# A nanobody against the helical face of a DUF2007 protein

The site on this DUF2007 domain-containing protein from Prolixibacteraceae poses a problem of mixed chemistry. Its helices present leucine and isoleucine among glutamate, lysine and asparagine, so a binder must cover hydrocarbon without stranding charged or polar groups. All structures and outcomes described here were computed, and none was measured.

Target sequence: MEKDLVIVYSSDQDYQVQIAKELLDENEIESFTLNQHDSVIPTIGVIELYVNKKDQENAEKILKKLKN

Starting nanobody: QVQLQESGGGLVQPGGSLRLSCAASGLISGNFVMSWYRQAPGKERELVATTLRSSDLTQYADSVKGRFTISRDNAKNTVSLQMNSLKPEDTAVYYCNLWRYKNGEEYDYWGQGTQVTVSS

Backbone model:
């Protein structure tokens, strides 16, 4: 019953996550960012991009261009 | 049908500069991922730089950051790669790529490549 978010992309650089979000937005897939570090001081470390589980397969196809 | 044609490759000395250009023929619309790839002999093709047709966001391989700049001109349907401070390690065939995925349809266009050789 609880809505599940799944990670589909991560990067230590904000612009890469922004590119990923733009590709998902064109396909009407809602996405959410989260810094992975559990600290009170935000870092430029890893940024994770999540989607609803129902969108995981499509999001992964869309983002394959950004993965090595 | 979209066809891509690269130009601007050639022989250059280390430390020199080249500007690659990729012209798209045909109608392109939507937020294409516009990329330059390169492939050195005996190596796998690797991503060099990426931008989007509808935004100025960019991405670069670590090996070229600070030396290469990707840009586009949507009115002319071109994407360019300014390559400065060239090194022998940059020697490769450079390929232009336009990619888009929308509603289950994938559009994936490649140019034929242009040779860049950095040698003294």
């Amino acid at each position: 019953m609880e809505k599940d978010l799944v990670i589909v992309y991560s990067s230590d650089q904000d612009y890469q996550v922004q590119i990923a979000k733009e590709l998902l937005d064109e396909n009407e897939i809602e996405s959410f960012t989260l810094n992975q570090h559990d600290s009170v001081i935000p870092t430029i470390g890893v940024i994770e991009l999540y989607v609803n589980k129902k969108d995981q397969e499509n999001a992964e196809k869309i983002l394959k261009k950004l993965k090595n | 049908q979209v066809q891509l044609q690269e130009s601007g490759g050639g022989l250059v000395q280390p430390g020199g500069s080249l500007r690659l250009s990729c012209a798209a023929s045909g109608l392109i619309s939507g937020n294409f991922v516009m990329s330059w790839y390169r492939q050195a002999p005996g190596k796998e093709r690797e991503l060099v730089a990426t931008t989007l047709r509808s935004s100025d966001l960019t991405q670069y391989a670590d090996s070229v950051k600070g030396r290469f700049t990707i840009s586009r001109d949507n009115a002319k349907n071109t994407v360019s790669l300014q390559m400065n401070s060239l090194k022998p390690e940059d020697t490769a065939v450079y390929y232009c790529n336009l990619w888009r995925y929308k509603n289950g349809e994938e559009y994936d266009y490649w140019g034929q490549g242009t040779q860049v050789t950095v040698s003294s």

Numbering runs sequentially along each chain, not by an antibody scheme. Every substitution was in the binder, and each candidate was built from and compared with the reference, the best design up to that point.

## CDR3 and the neighbouring loops

The first candidate carried S54R/W99Y. Binder S54 had no stable contact, while W99 lay against target I62 and K65. Predicted binding was stronger, and this became the reference. In a shifted pose, Y99 packed against target K61, K64 and K65 and hydrogen-bonded to the K61 backbone, while R54 found no lasting partner. Tyrosine may suit these lysines, although the two substitutions were not separated.

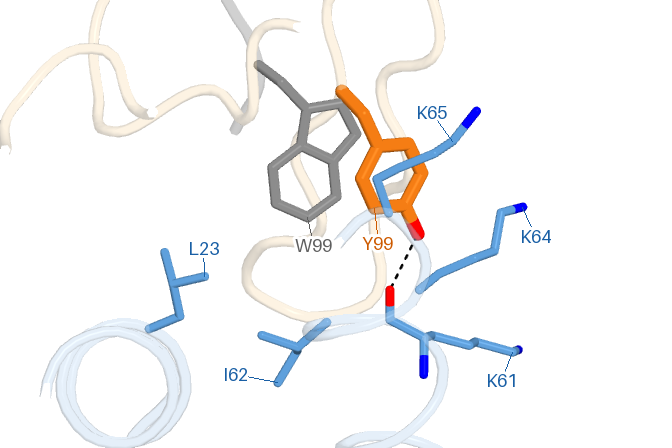
W99Y near target K61, I62, K64 and K65, with the old side chain gray, the new one orange and target residues blue. Throughout, dashed lines are the polar contacts of just the one model drawn; only those that persist from model to model count as bonds in the text.

R53Y/Y101L altered an unengaged CDR2 arginine and a CDR3 tyrosine that hydrogen-bonded to target N27 and N58 and packed against N58, K61 and I62. The pair was expected to hurt. The pose moved, and Y53 made a backbone hydrogen bond with target E26. L101 kept its backbone bond with N27 but lost the N58 bond and K61 contact, a plausible cost.

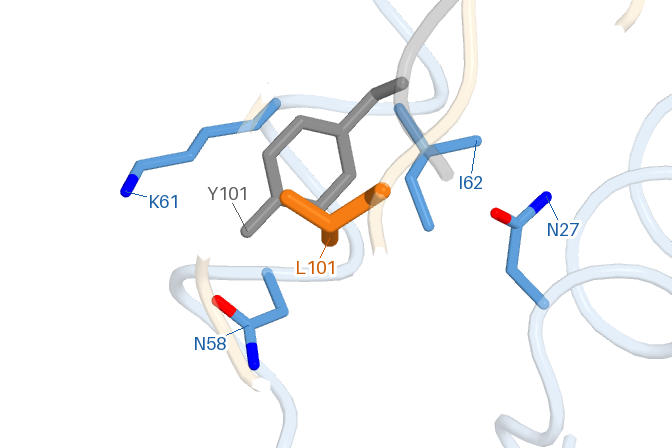
Y101L beside target N27, N58, K61 and I62.

V33R/L52V/Y101I/N103G reached all three loops. Binder V33 had touched target K65 and L66, L52 had covered I19 and L23, and both Y101 and N103 had backbone bonds with N27. By the model, this candidate was far less likely to bind. No reliable pose emerged; an arginine near target K65 was one possible cause among several.

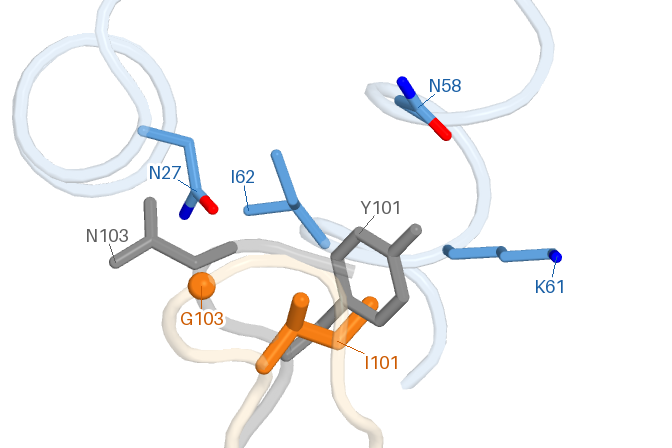
Y101I/N103G laid onto the earlier pose, with target N27, N58, K61 and I62.

Y101L alone replaced the tyrosine spanning target N27, N58, K61 and I62. Predicted binding was much weaker, with no dependable pose. This reference apparently needed the tyrosine, and R53Y had seemingly softened its loss earlier.

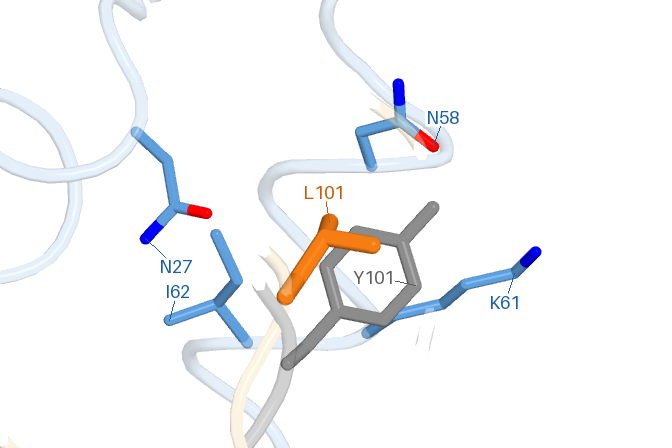
Y101L with target N27, N58, K61 and I62.

N31K/S35T/R53Y/Y101L combined the earlier pair with changes at binder N31, which touched target L23, and S35, which grazed K65. The set was predicted to boost binding, and all four were carried forward. K31 rested against target E26, Y53 made its backbone bond with E26, and L101 retained N27 and N58. T35 remained marginal, while framework L47 gained target K65 and L66. Since R53Y/Y101L had fallen short, the CDR1 changes made the difference, perhaps through lysine's affinity for an acidic neighbour in the model.

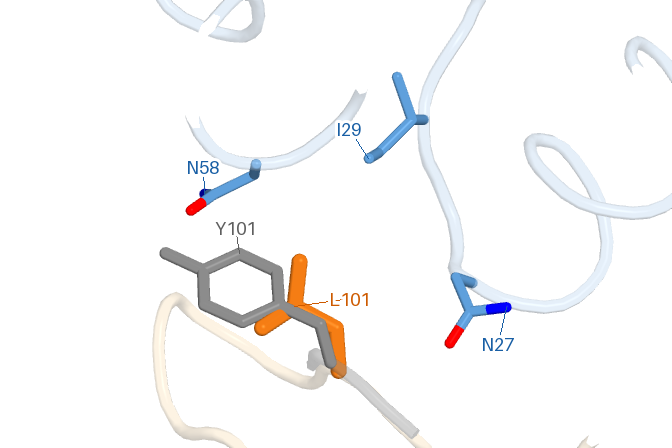
Y101L, with the old binder laid onto the new pose, near target N27, I29 and N58.

L101Y then reverted the leucine lying by target N27 and N58. Predicted binding was weaker. The tyrosine regained the N58 hydrogen bond and I62 contact, though binder L47 lost target K65. The preferred residue at 101 evidently depended on the surrounding sequence.

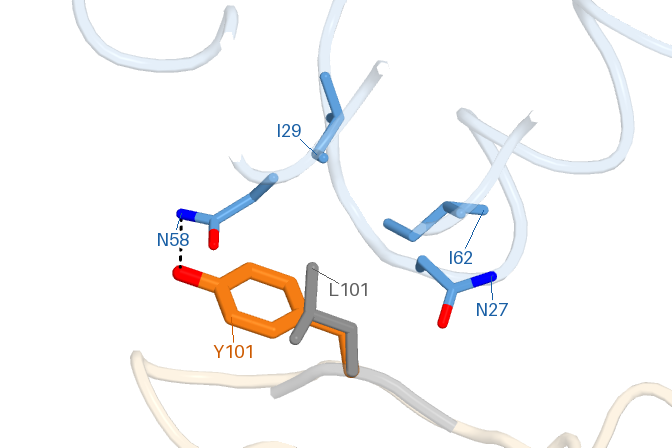
L101Y near target N27, I29, N58 and I62.

## CDR2 and CDR3 across the helices

In L52S/Y53W/D56E/D108N, the original L52 covered target I19, E22, L23 and E26, Y53 bonded with E26, and the aspartates only brushed Y15 and K65, respectively. These substitutions were expected to hurt greatly. The complex could not be placed reliably, possibly because serine left the hydrophobic patch uncovered.

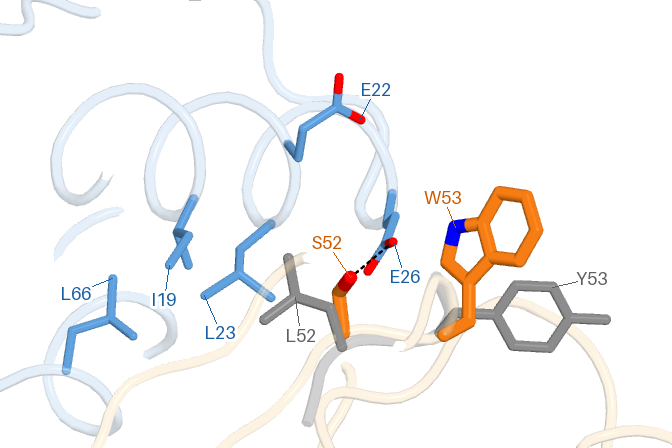
L52S/Y53W facing target I19, E22, L23, E26 and L66.

L101F put a ring in place of the leucine contacting target N27 and N58. It was predicted to diminish binding sharply. F101 kept both contacts and added I62, but binder V33, L52 and Q59 lost target K65, E26 and L66, respectively. The ring may have fitted locally at the expense of packing elsewhere.

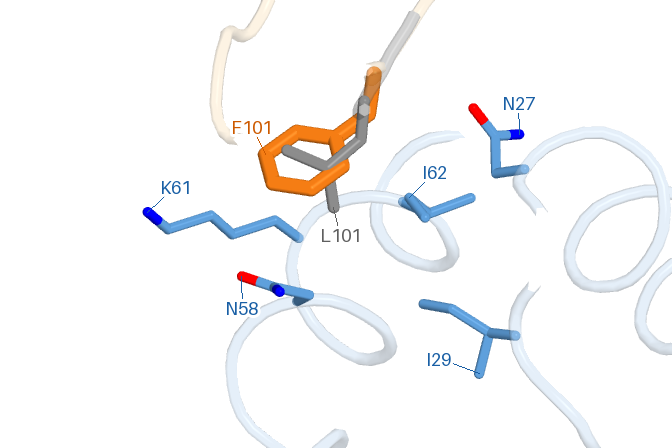
L101F among target N27, I29, N58, K61 and I62.

T58L/Y99R changed a threonine at the fringe of target Y15 and I19 and the tyrosine against I62 and K65. The model made this candidate much less likely to bind and gave no credible pose. Arginine among target lysines could have been repelled, although T58L may also have contributed.

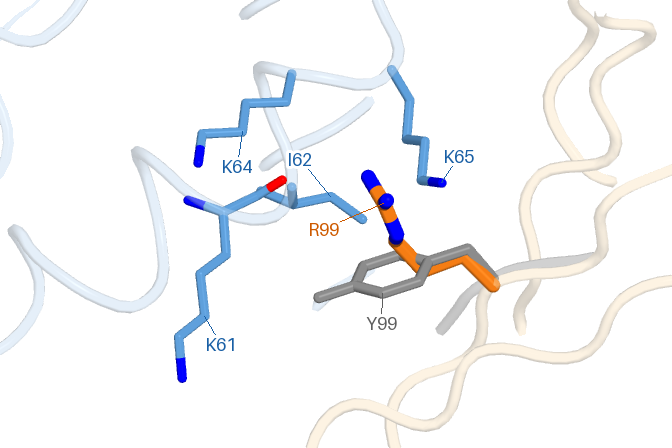
Y99R laid onto the earlier pose, with target K61, I62, K64 and K65.

S55P replaced a CDR2 serine with no persistent target contact. Predicted binding was stronger, and the proline joined the reference. It made no steady contact either, so contacts did not explain the gain; it may have stiffened the loop in a useful shape.

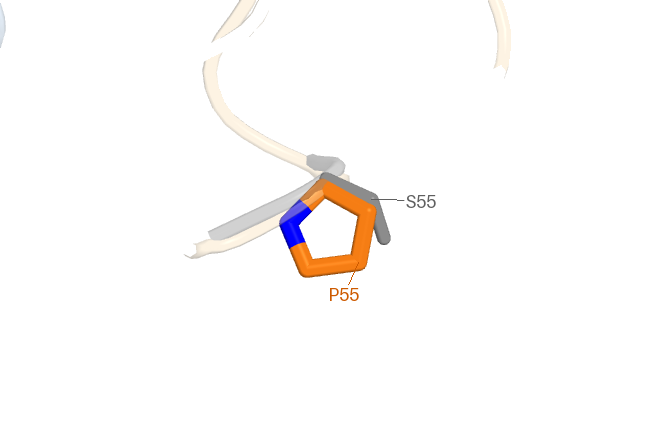
S55P, with no target residue close enough to be drawn.

Y53R/L101M exchanged the tyrosine bonded with target E26 and the leucine now touching N27, N58 and I62. Predicted binding became far weaker. Without a trustworthy pose, the loss could not be assigned to either substitution.

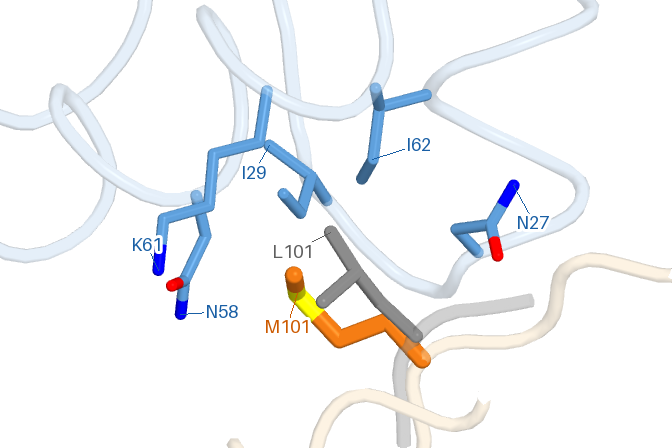
L101M near target N27, I29, N58, K61 and I62.

## Around target K65 and E26

T35F/G104T enlarged two binder residues that only skimmed target K65 and N58, respectively. This was expected to hurt. F35 packed against K65, but binder V33, L47 and T50 lost their contacts with that lysine, and T104 had no stable partner. The ring may have crowded out its neighbours.

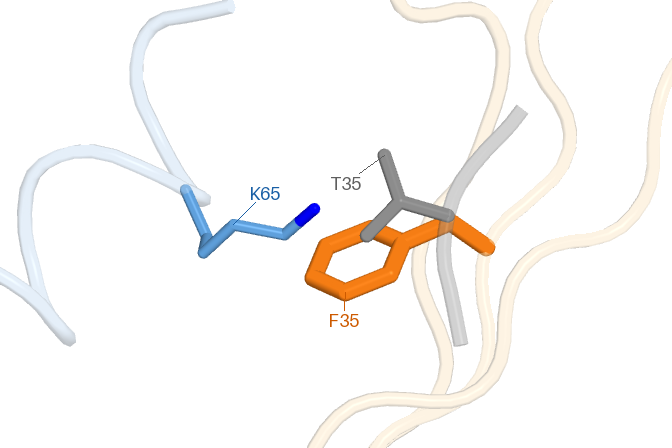
T35F beside target K65.

R54Y/N97L changed binder R54, which by now had a backbone bond with target E26, and N97, which hydrogen-bonded to K65. By the model, the candidate was far less likely to bind, and its pose was unresolved. Leucine could not accept the lysine's hydrogen bond, a plausible but unisolated cause.

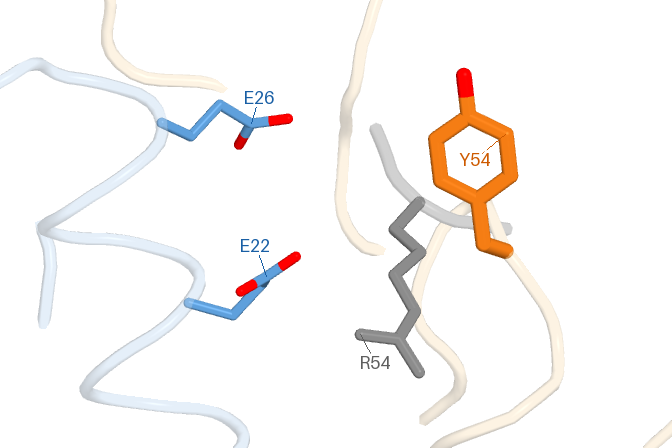
R54Y near target E22 and E26.

T35S/Y53R/T58P/Y99W involved binder T35 at the edge of target K65, Y53 and T58 with backbone bonds to E26 and Y15, and Y99 against I62 and K65. Predicted binding was much weaker. No convincing pose was obtained. Proline lacks a backbone NH and might have broken the Y15 bond, but any of the four could have mattered.

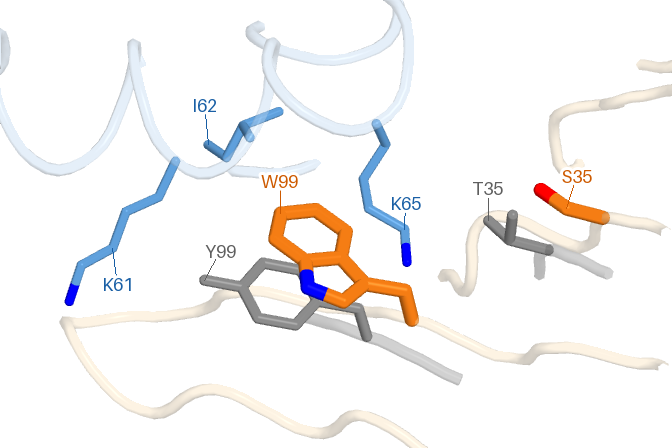
Y99W/T35S with target K61, I62 and K65.

L52F enlarged the leucine seated on target I19, E22, L23 and E26. It was expected to hurt considerably. F52 kept I19 and L23 and reached L66, but left both glutamates. Binder L47 lost target K65 and L66, and T50 its bond to the K65 backbone. The ring probably disturbed the fit, despite a new salt bridge from binder R54 to target E22.

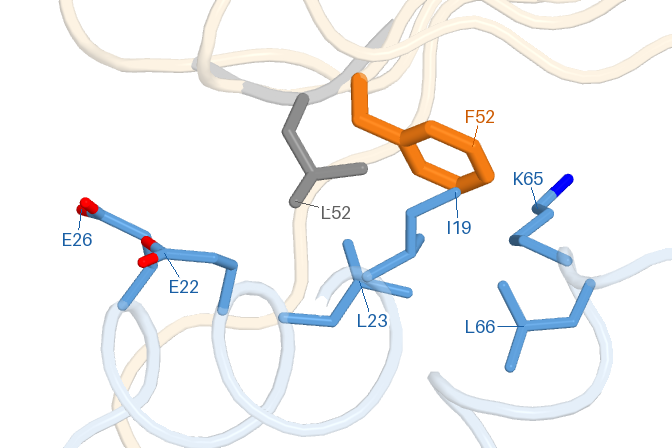
L52F among target I19, E22, L23, E26, K65 and L66.

K31N/Y53R/R54N/L101Y altered three residues contacting target E26, plus the leucine at N27, N58 and I62. The combination was predicted to diminish binding greatly. R53 formed a salt bridge with E26, N54 kept the backbone bond and Y101 bonded to N58. However, N31 was disengaged, and binder V33 and Y37 lost target K65. The new polar contacts apparently did not compensate.

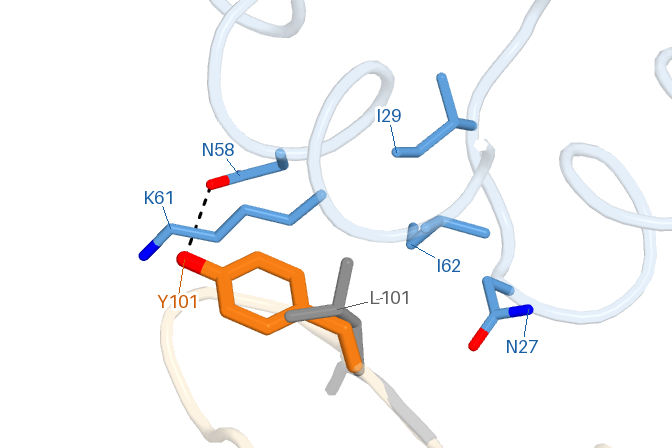
L101Y with target N27, I29, N58, K61 and I62.

Y53R on its own replaced the tyrosine whose contact was a backbone bond with target E26. Predicted binding was far weaker, and no pose could be trusted. That bond did not explain the preference for tyrosine, which may instead have supported the loop. This substitution could account for much of the loss in the combinations containing it.

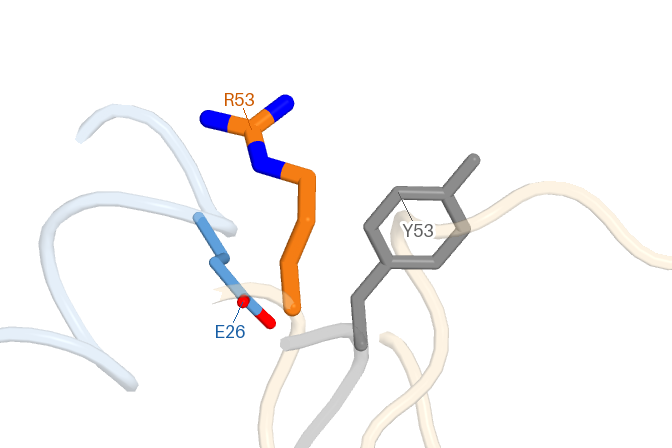
Y53R beside target E26.

T35S/Y53R/L101Y/K102R changed the residues by target K65, E26 and the N27/N58/I62 patch, along with the unengaged binder K102. The candidate was much less likely to bind, by the model, and lacked a reliable pose. Both Y53R and L101Y had already been unfavourable singly.

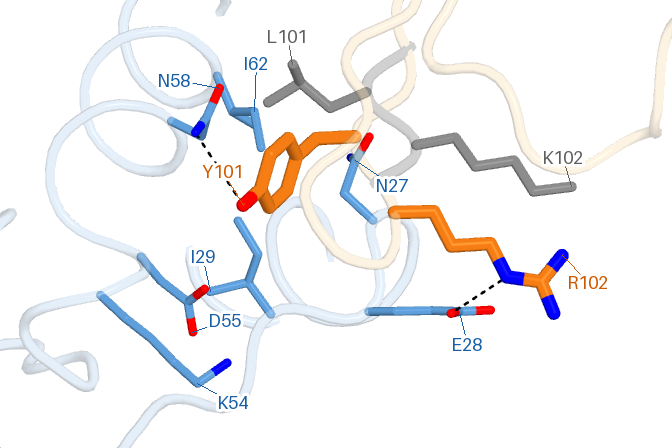
L101Y/K102R near target N27, E28, I29, N58 and I62.

## The interface as a whole

The best design was the S55P candidate, carrying N31K/S35T/R53Y/S54R/S55P/W99Y/Y101L. Its predicted binding was far stronger than that of the starting nanobody, with moderate confidence in the modelled interface.

Final sequence: QVQLQESGGGLVQPGGSLRLSCAASGLISGKFVMTWYRQAPGKERELVATTLYRPDLTQYADSVKGRFTISRDNAKNTVSLQMNSLKPEDTAVYYCNLYRLKNGEEYDYWGQGTQVTVSS

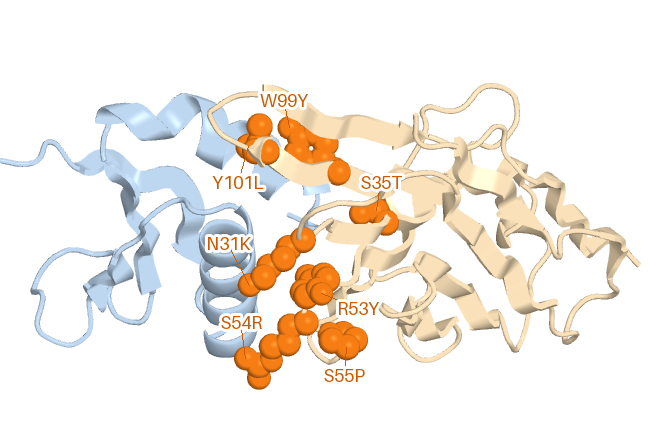
The final complex, with the target pale blue, the binder pale orange and side chains that differ from the start as orange spheres.

The predictions favored leucine at binder position 52, over target I19 and L23. Around target E26 they favored Y53, in the company of K31 and R54, with P55 behind the contact surface. Target K65 was held by hydrogen bonds from binder Y37, T50 and N97 and by packing from V33, L47 and Y99, an arrangement best served by a small residue at 35. Binder T58 and Q59 secured the edge at target Y15 and Q16, and E106 paired with target K61.

At binder position 101, facing target N27, N58 and I62, leucine was preferred once K31, T35 and Y53 were present; before that, tyrosine was. The predictions argued against phenylalanine at 52 or 101 and a return to arginine at 53. Less certainly, because other substitutions accompanied them, they disfavored a ring at 35, arginine at 33 or 99, and loss of the polar side chain at 97.